# Substitutions in a minibinder against a Dermabacter head-to-tail adaptor

A loop tyrosine, flanked by an aspartate and an alanine, is the landmark of this site on a head-to-tail adaptor from Dermabacter. The target may be just one domain of that protein, and the binder is a 69-residue minibinder. All structures and binding effects here are inferred by computation, not observed.

Target sequence: MLFEVDDPDEVAAQLIRDYCGWHVAPVLEESIILDGNGEGRILLPSRRVLNVFEVQVHGEALAASEFEWSQDGVLKRVGGVWPDSYRSIRVTLEHGFDYAGVLADVARAIVARMNADPTGVIASQRAGTQSVSFRSGAFGGGGGGGLLSTERELLAPYKLTWGP

Starting binder: SALFFPRYSEEMYEYLEQFRRAAQKGGDKEEALRLYRKLMAAAETEEQRKRVIKLWNRYAKRNGWELQQ

Predicted complex (target, then binder):
């Protein structure tokens, strides 16, 4: 059987980002499209917002005085509410962590497990098999999408509290 | 690669944090420039220098400050 193996570094980053619900690191600038909710606040997919450079509603840029944001990822409409309309808001922001030794340590551990078992045991794990992580040791027991329970605990400060 | 490895020295990360605070909305240009110069002086590689220049220019555009090369 021919078996295609993804780049271990990319797989590790993907596992961490899937668990956390956002890119996490490094700090980057990007534009994202969000649904409006008819309320005064919407949630950005971020645990660390450094700046919000521009907000567009229905393609028209707001003045800087018309919005505020929090480092924790809340975007507030000043003097009104966000439209109750899907994909009506485009946000250009700088966000993420510059680095974290914890993230690198978890990524290295994932890569080490992948290199020790090239048969793709990680690929057979699924989100939602969280109880398996303690039965078969470090590798095949990653019930959080290929992550150990101790790794999930280390990642908790970086994980979105409301995201996917 | 999307790995989470450090891109700067520990000293540079301390200056980065201070720089972002100084350069935010309506920021202190003199302090931001001082920190930019410290970052450039602490940079050890051409890639680090390029990243520091990009960092300055991102904030300079939003503050109406002169860009760096």
């Amino acid at each position: 059987m021919l078996f295609e193996v993804d780049d271990p570094d990319e797989v590790a980053a993907q596992l961490i980002r899937d668990y956390c619900g956002w890119h996490v690191a490094p700090v980057l600038e990007e534009s994202i499209i969000l649904d409006g909710n008819g309320e005064g606040r919407i949630l950005l997919p971020s645990r660390r917002v450094l700046n919000v450079f521009e907000v567009q509603v229905h393609g028209e840029a707001l003045a800087a005085s018309e919005f505020e944001w929090s480092q924790d990822g809340v975007l507030k409409r000043v003097g009104g509410v966000w439209p109750d309309s899907y994909r009506s808001i485009r946000v250009t922001l700088e966000h993420g962590f510059d680095y974290a030794g914890v993230l690198a340590d978890v990524a290295r551990a994932i890569v080490a497990r992948m290199n020790a078992d090239p048969t793709g045991v990680i690929a057979s794990q699924r989100a939602g098999t969280q109880s398996v992580s303690f039965r078969s040791g470090a590798f095949g027991g990653g019930g959080g999408g290929g992550l150990l329970s101790t790794e999930r605990e280390l990642l908790a400060p970086y994980k979105l509290t409301w995201g996917p | 690669s999307a790995l989470f490895f450090p891109r700067y020295s520990e000293e540079m990360y301390e200056y980065l944090e201070q720089f972002r605070r100084a350069a935010q909305k309506g920021g202190d240009k003199e302090e931001a420039l001082r920190l930019y110069r410290k970052l450039m002086a602490a940079a050890e590689t051409e890639e680090q220098r390029k990243r520091v220049i990009k960092l300055w220019n991102r904030y300079a555009k939003r503050n109406g400050w002169e860009l760096q090369q």

Each mutant is made from the template, meaning the best design so far, and compared with it.

## L3P and K61A

Q: Binder L3, in the N-terminal loop, rests on target D9, while K61 in helix 3 has no steady contact. Is predicted binding increased, decreased or unchanged by L3P with K61A?

A: Increased, and this mutant becomes the template. P3 reaches target A13 as well as D9, and A61 stays out of contact. Proline may stiffen the loop and alanine may favor the helix, but their effects cannot be separated.

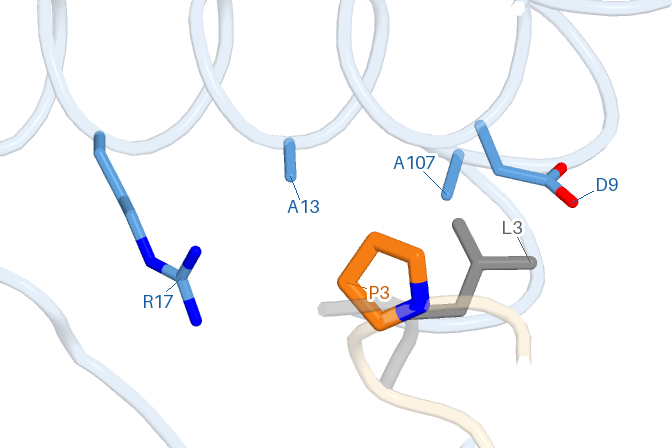
L3P near target D9, A13, R17 and A107, with the old side chain gray, the new one orange and target residues blue. The close-ups each come from a single predicted structure, whose polar contacts are dashed; the discussion ignores those that don't recur across predictions.

## R7M and R62L

Q: Binder loop residue R7 grazes target P26, and R62 in helix 3 lies against target F53. Which direction does predicted binding move with R7M and R62L?

A: Upward, so both are carried forward. M7 settles onto P26, L62 keeps the F53 contact, and binder Y59 gains contact with target N51. Both rings plausibly prefer nonpolar neighbors to charged ones, though the credit belongs to the pair.

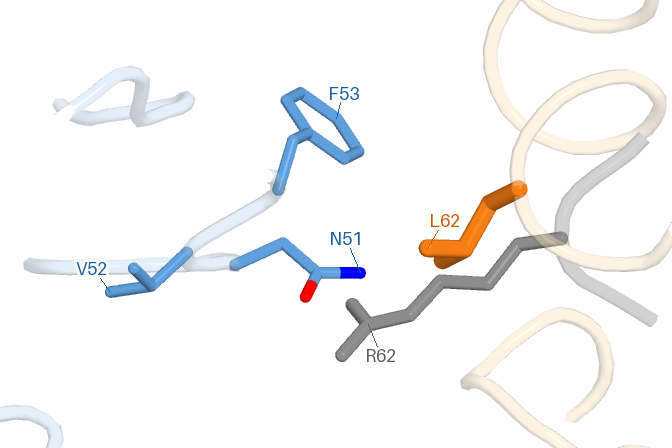
R62L beside target N51, V52 and F53.

## F4L

Q: Binder F4, in the N-terminal loop, nestles among target A13, I16, R17, A25, L103 and A104. Is F4L tolerated without loss of predicted affinity?

A: No, predicted affinity falls, and the template stays. L4 keeps the first four partners but loses L103 and A104. Leucine is hydrophobic too, but seems too small to span this pocket.

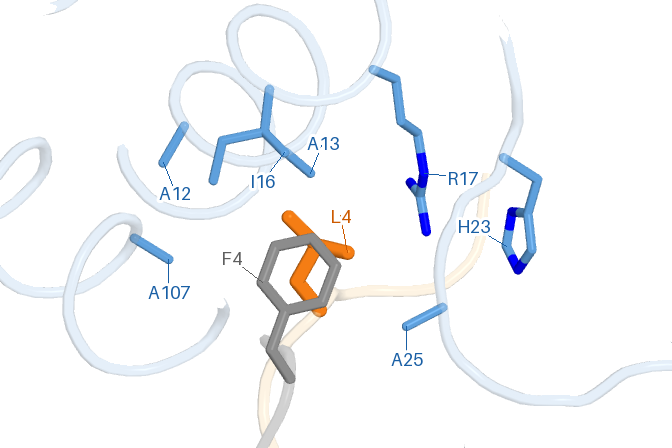
F4L among target A13, I16, R17, A25 and their neighbors.

## A2N

Q: Binder A2, near the chain's tip, only brushes target D9. Does A2N represent an improvement in predicted binding?

A: Yes, and it joins the template. N2 lies against target A104 and hydrogen-bonds to its backbone, while the backbone of binder S1 bonds to target D9. The amide, which alanine lacks, probably helps pin down the chain's end.

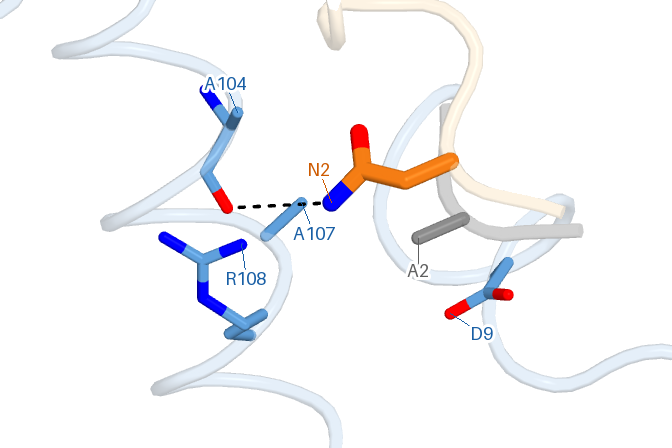
A2N near target D9, A104, A107 and R108.

## F4L on the N2 template

Q: Binder F4 now also touches target A107 and makes a backbone-to-backbone hydrogen bond with target A100. Is predicted binding increased, decreased or unchanged by F4L here?

A: Greatly decreased, so F4 stays. L4 loses target A100, L103, A104 and A107, and the hydrogen bonds from binder S1 to D9 and N2 to A104 disappear. The ring appears to position the surrounding loop.

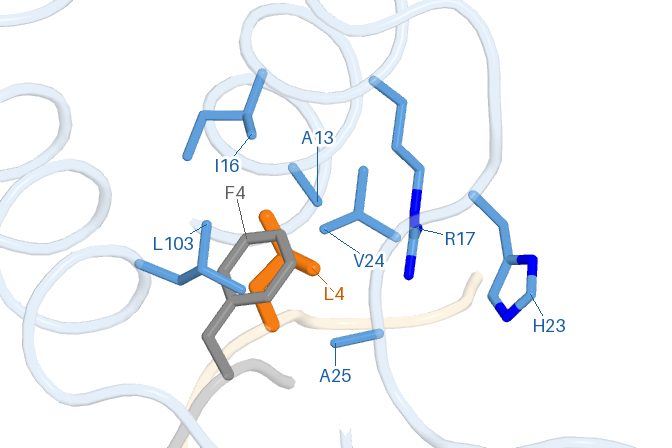
F4L with target A13, I16, R17, A25 and L103.

## R58M

Q: Binder R58, in helix 3, lies against target E29 and F53 and forms a salt bridge with E29. Which direction does predicted binding move with R58M?

A: Upward, and M58 enters the template. It touches both residues without the salt bridge. Binder K54 gains a hydrogen bond to the E29 backbone, while binder R20 trades its salt bridge with target D98 for contact with target E94. An exposed ion pair may be worth less than nonpolar packing beside F53.

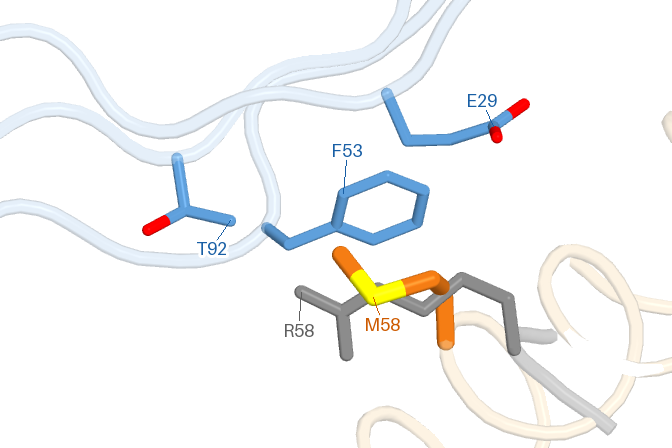
R58M beside target E29, F53 and T92.

## M58R and E66P

Q: Binder M58 rests on target E29 and F53, while E66, in the C-terminal loop, has no steady contact. Is M58R with E66P tolerated without loss of predicted affinity?

A: No, predicted affinity drops, and neither is kept. R58 restores the E29 salt bridge, but hydrogen bonds from binder K54 to target E29 and binder Y59 to target N51 vanish. This fits a preference for methionine, although P66, still away from the target, could contribute.

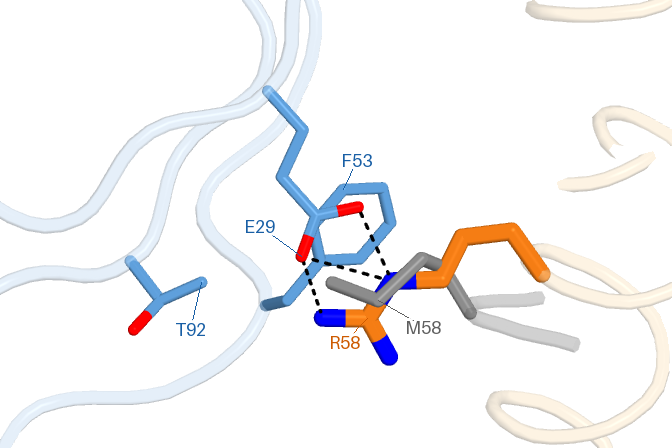
M58R beside target E29, F53 and T92.

## Y13Q

Q: Binder Y13, in helix 1, lies across target D98 and the landmark Y99. Does Y13Q represent an improvement in predicted binding?

A: No, it is a large regression, and Y13 remains. Q13 touches only D98, and binder F4 loses its backbone bond to target A100. Glutamine probably cannot replace the broad aromatic surface that meets Y99.

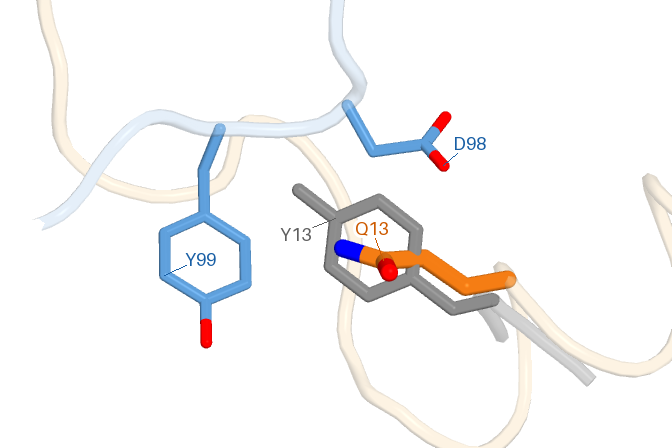
Y13Q next to target D98 and Y99.

## F4L on the M58 template

Q: Binder F4 still fills its pocket, from target A13 across to L103 and A104, and bonds to the A100 backbone. Is predicted binding increased, decreased or unchanged by F4L?

A: Sharply decreased, leaving the template as it is. L4 holds only target A13, I16 and A25, and binder N2 lets go of target A104. The change in helix 3 does not appear to make up for an underfilled pocket.

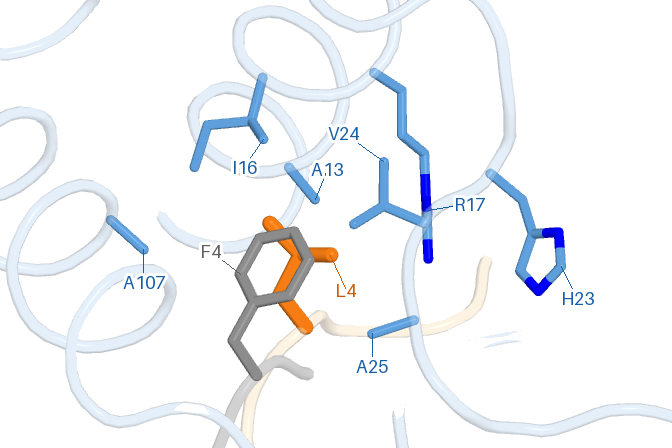
F4L among target A13, I16, R17, A25 and A107.

## F4L and M7V

Q: In the binder's N-terminal loop, F4 occupies the pocket and M7 covers target P26. Which direction does predicted binding move with F4L and M7V?

A: Steeply downward, and both are dropped. V7 still meets P26, but L4 again holds only target A13, I16 and A25, and binder S1 and N2 lose their hydrogen bonds. F4L alone does similar damage, so valine's share is unclear.

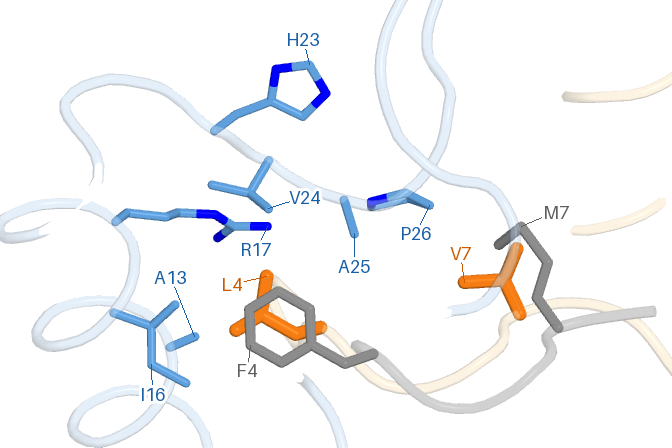
F4L and M7V with target A13, I16, R17, A25 and P26.

## K25M

Q: Binder K25, in the loop after helix 1, only skims target A64. Is K25M tolerated without loss of predicted affinity?

A: No, predicted affinity falls a long way, and K25 stays. M25 skims A64 just as lightly, yet binder N2 and F4 lose their hydrogen bonds to target A104 and A100. The local contacts do not explain this distant effect.

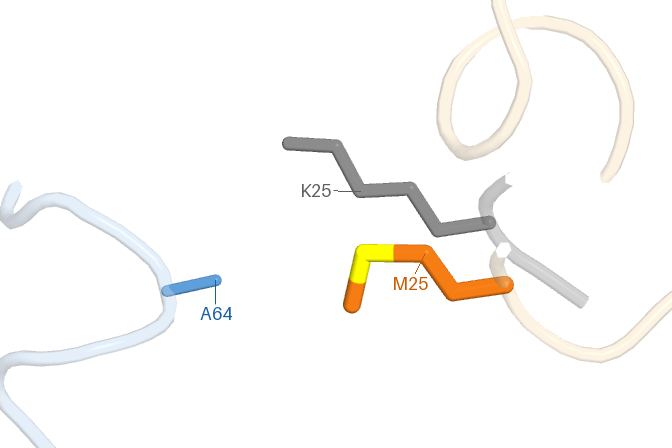
K25M near target A64.

## M7V and E17D

Q: Binder M7 rests on target P26, and binder E17 in helix 1 has no steady contact. Does M7V with E17D represent an improvement in predicted binding?

A: No, it is a major step back, and the template stands. V7 has no steady contact here, and D17 sits near the like charge of target D98. Lost packing, repulsion or aspartate's poorer fit in helices could each contribute.

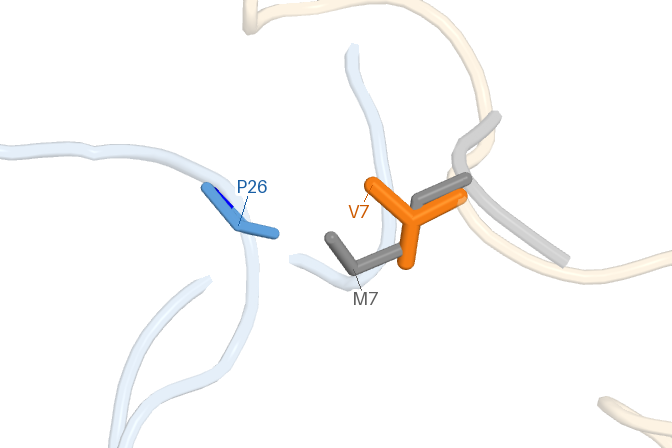
M7V near target P26.

## S9T

Q: Binder S9, in the loop leading into helix 1, has no steady target contact. Is predicted binding increased, decreased or unchanged by S9T?

A: Decreased, so serine stays. T9 makes no steady contact either, and the interface offers no explanation. The branched side chain might alter how the helix begins.

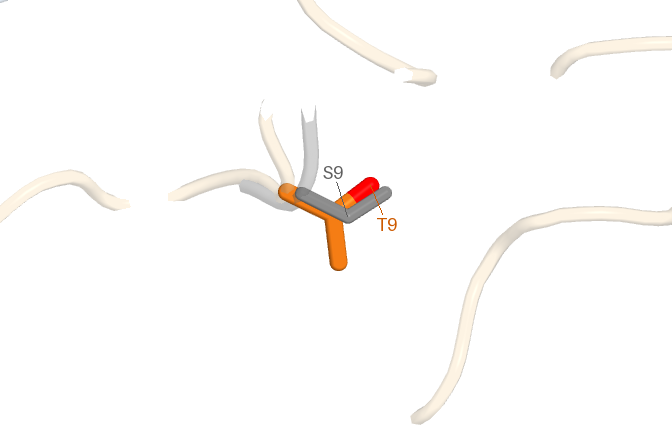
S9T, with no target residue close enough to draw.

## L16A

Q: Binder L16, in helix 1, has no lasting contact with the target. Which direction does predicted binding move with L16A?

A: Far downward, and L16 is retained. A16 grazes target D98, and the N-terminal loop rearranges, losing its hydrogen bonds to target A100 and A104. Leucine may support the binder's own fold, and through it the loop's placement.

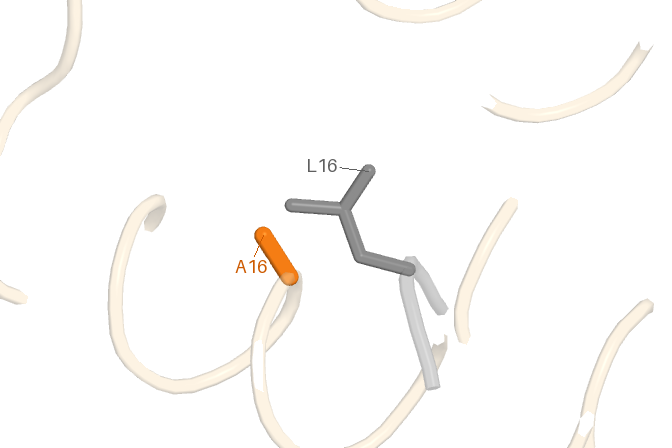
L16A, with no target residue near enough to show.

## F4P

Q: Binder F4 fills the pocket around target I16 and L103 and shares a backbone hydrogen bond with target A100. Is F4P tolerated without loss of predicted affinity?

A: No, the predicted loss is large, and F4 stays. The pose shifts: P4 merely brushes target P26, while binder F5 moves onto target A13, I16 and A25. Proline lacks both aromatic bulk and a backbone NH, which probably makes it a poor anchor.

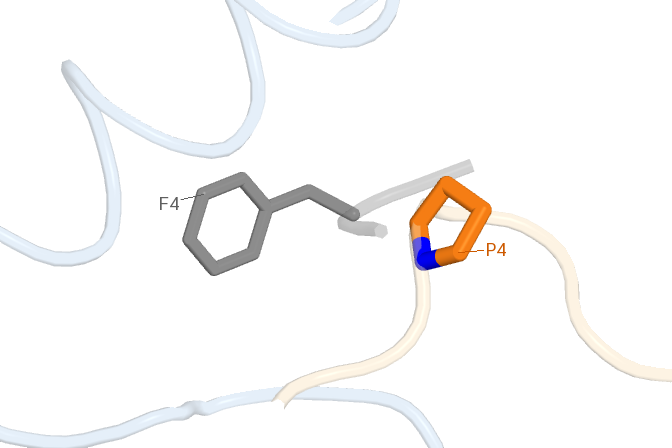
F4P, with the old binder laid onto the new pose and no target residue close enough to draw.

## R20H

Q: Binder R20, in helix 1, lies against target L50 and E94 and forms a salt bridge with E94. Does R20H represent an improvement in predicted binding?

A: No, it is a severe regression, and R20 remains. The mutant cannot be placed on the target with confidence, so its contacts are unknown. Histidine, shorter and mostly neutral, is unlikely to match arginine's reach or charge.

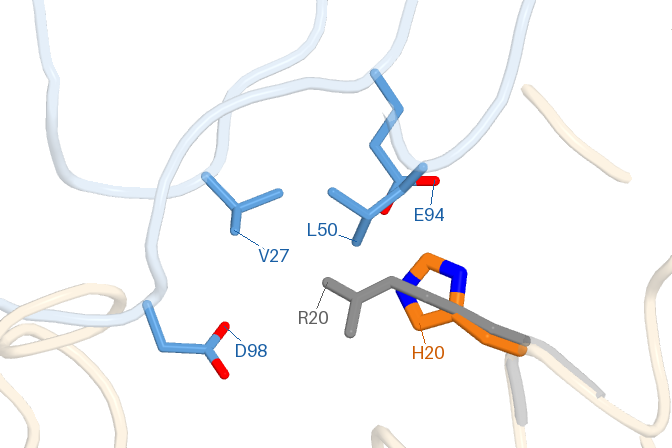
R20H laid onto the template's pose, near target V27, L50, E94 and D98.

## S9T and Y13Q

Q: Binder loop residue S9 is clear of the target, while Y13 in helix 1 covers target D98 and Y99. Is predicted binding increased, decreased or unchanged by S9T with Y13Q?

A: Decreased, and neither is adopted. T9 has no steady contact, and Q13 again loses Y99. Each is unfavorable alone, but the contacts leave open why the pair fares less badly than Y13Q by itself.

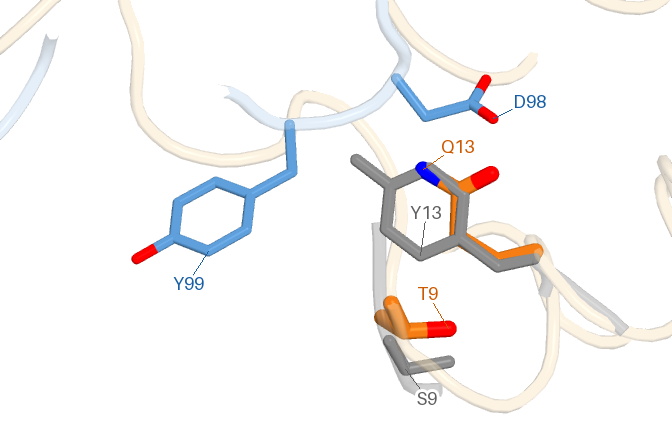
Y13Q and S9T, with target D98 and Y99.

## What this target wants

The best design is the R58M mutant, carrying A2N, L3P, R7M, R58M, K61A and R62L. Its predicted binding is far better than the starting binder's, and its interface is modelled with confidence.

Final binder: SNPFFPMYSEEMYEYLEQFRRAAQKGGDKEEALRLYRKLMAAAETEEQRKRVIKLWNMYAALNGWELQQ

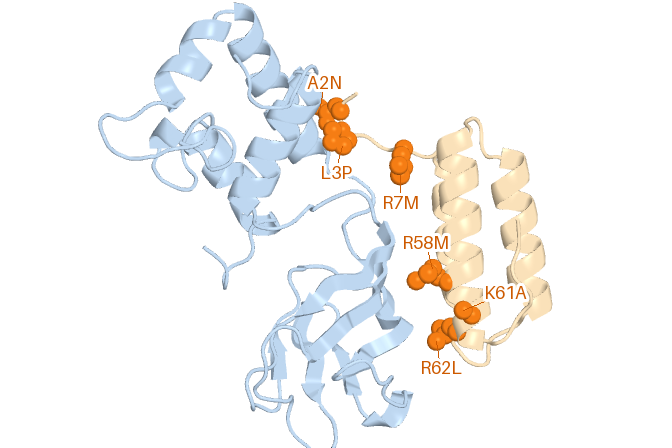
The final complex, with the target pale blue, the binder pale orange and side chains that differ from the start as orange spheres.

The predictions favor a large aromatic anchor at binder position 4, filling the pocket lined by target A13, I16, R17, A25, L103 and A104. Beside it, they favor an amide at position 2 that bonds to the A104 backbone. Binder P3 on target A13 and M7 on target P26 also fit, though each arrives with another substitution.

In helix 1, they favor an aromatic at position 13 against target Y99 and a long, positive side chain at 20 reaching target E94. In helix 3, nonpolar residues suit target F53: methionine at 58 and, less certainly, leucine at 62. Binder Y59, never varied, hydrogen-bonds to target N51 and E94.

The predictions argue against leucine or proline at binder position 4, glutamine at 13, histidine at 20 and, tentatively, aspartate at 17 near target D98. They also favor keeping binder S9, L16 and K25, even though these scarcely meet the target.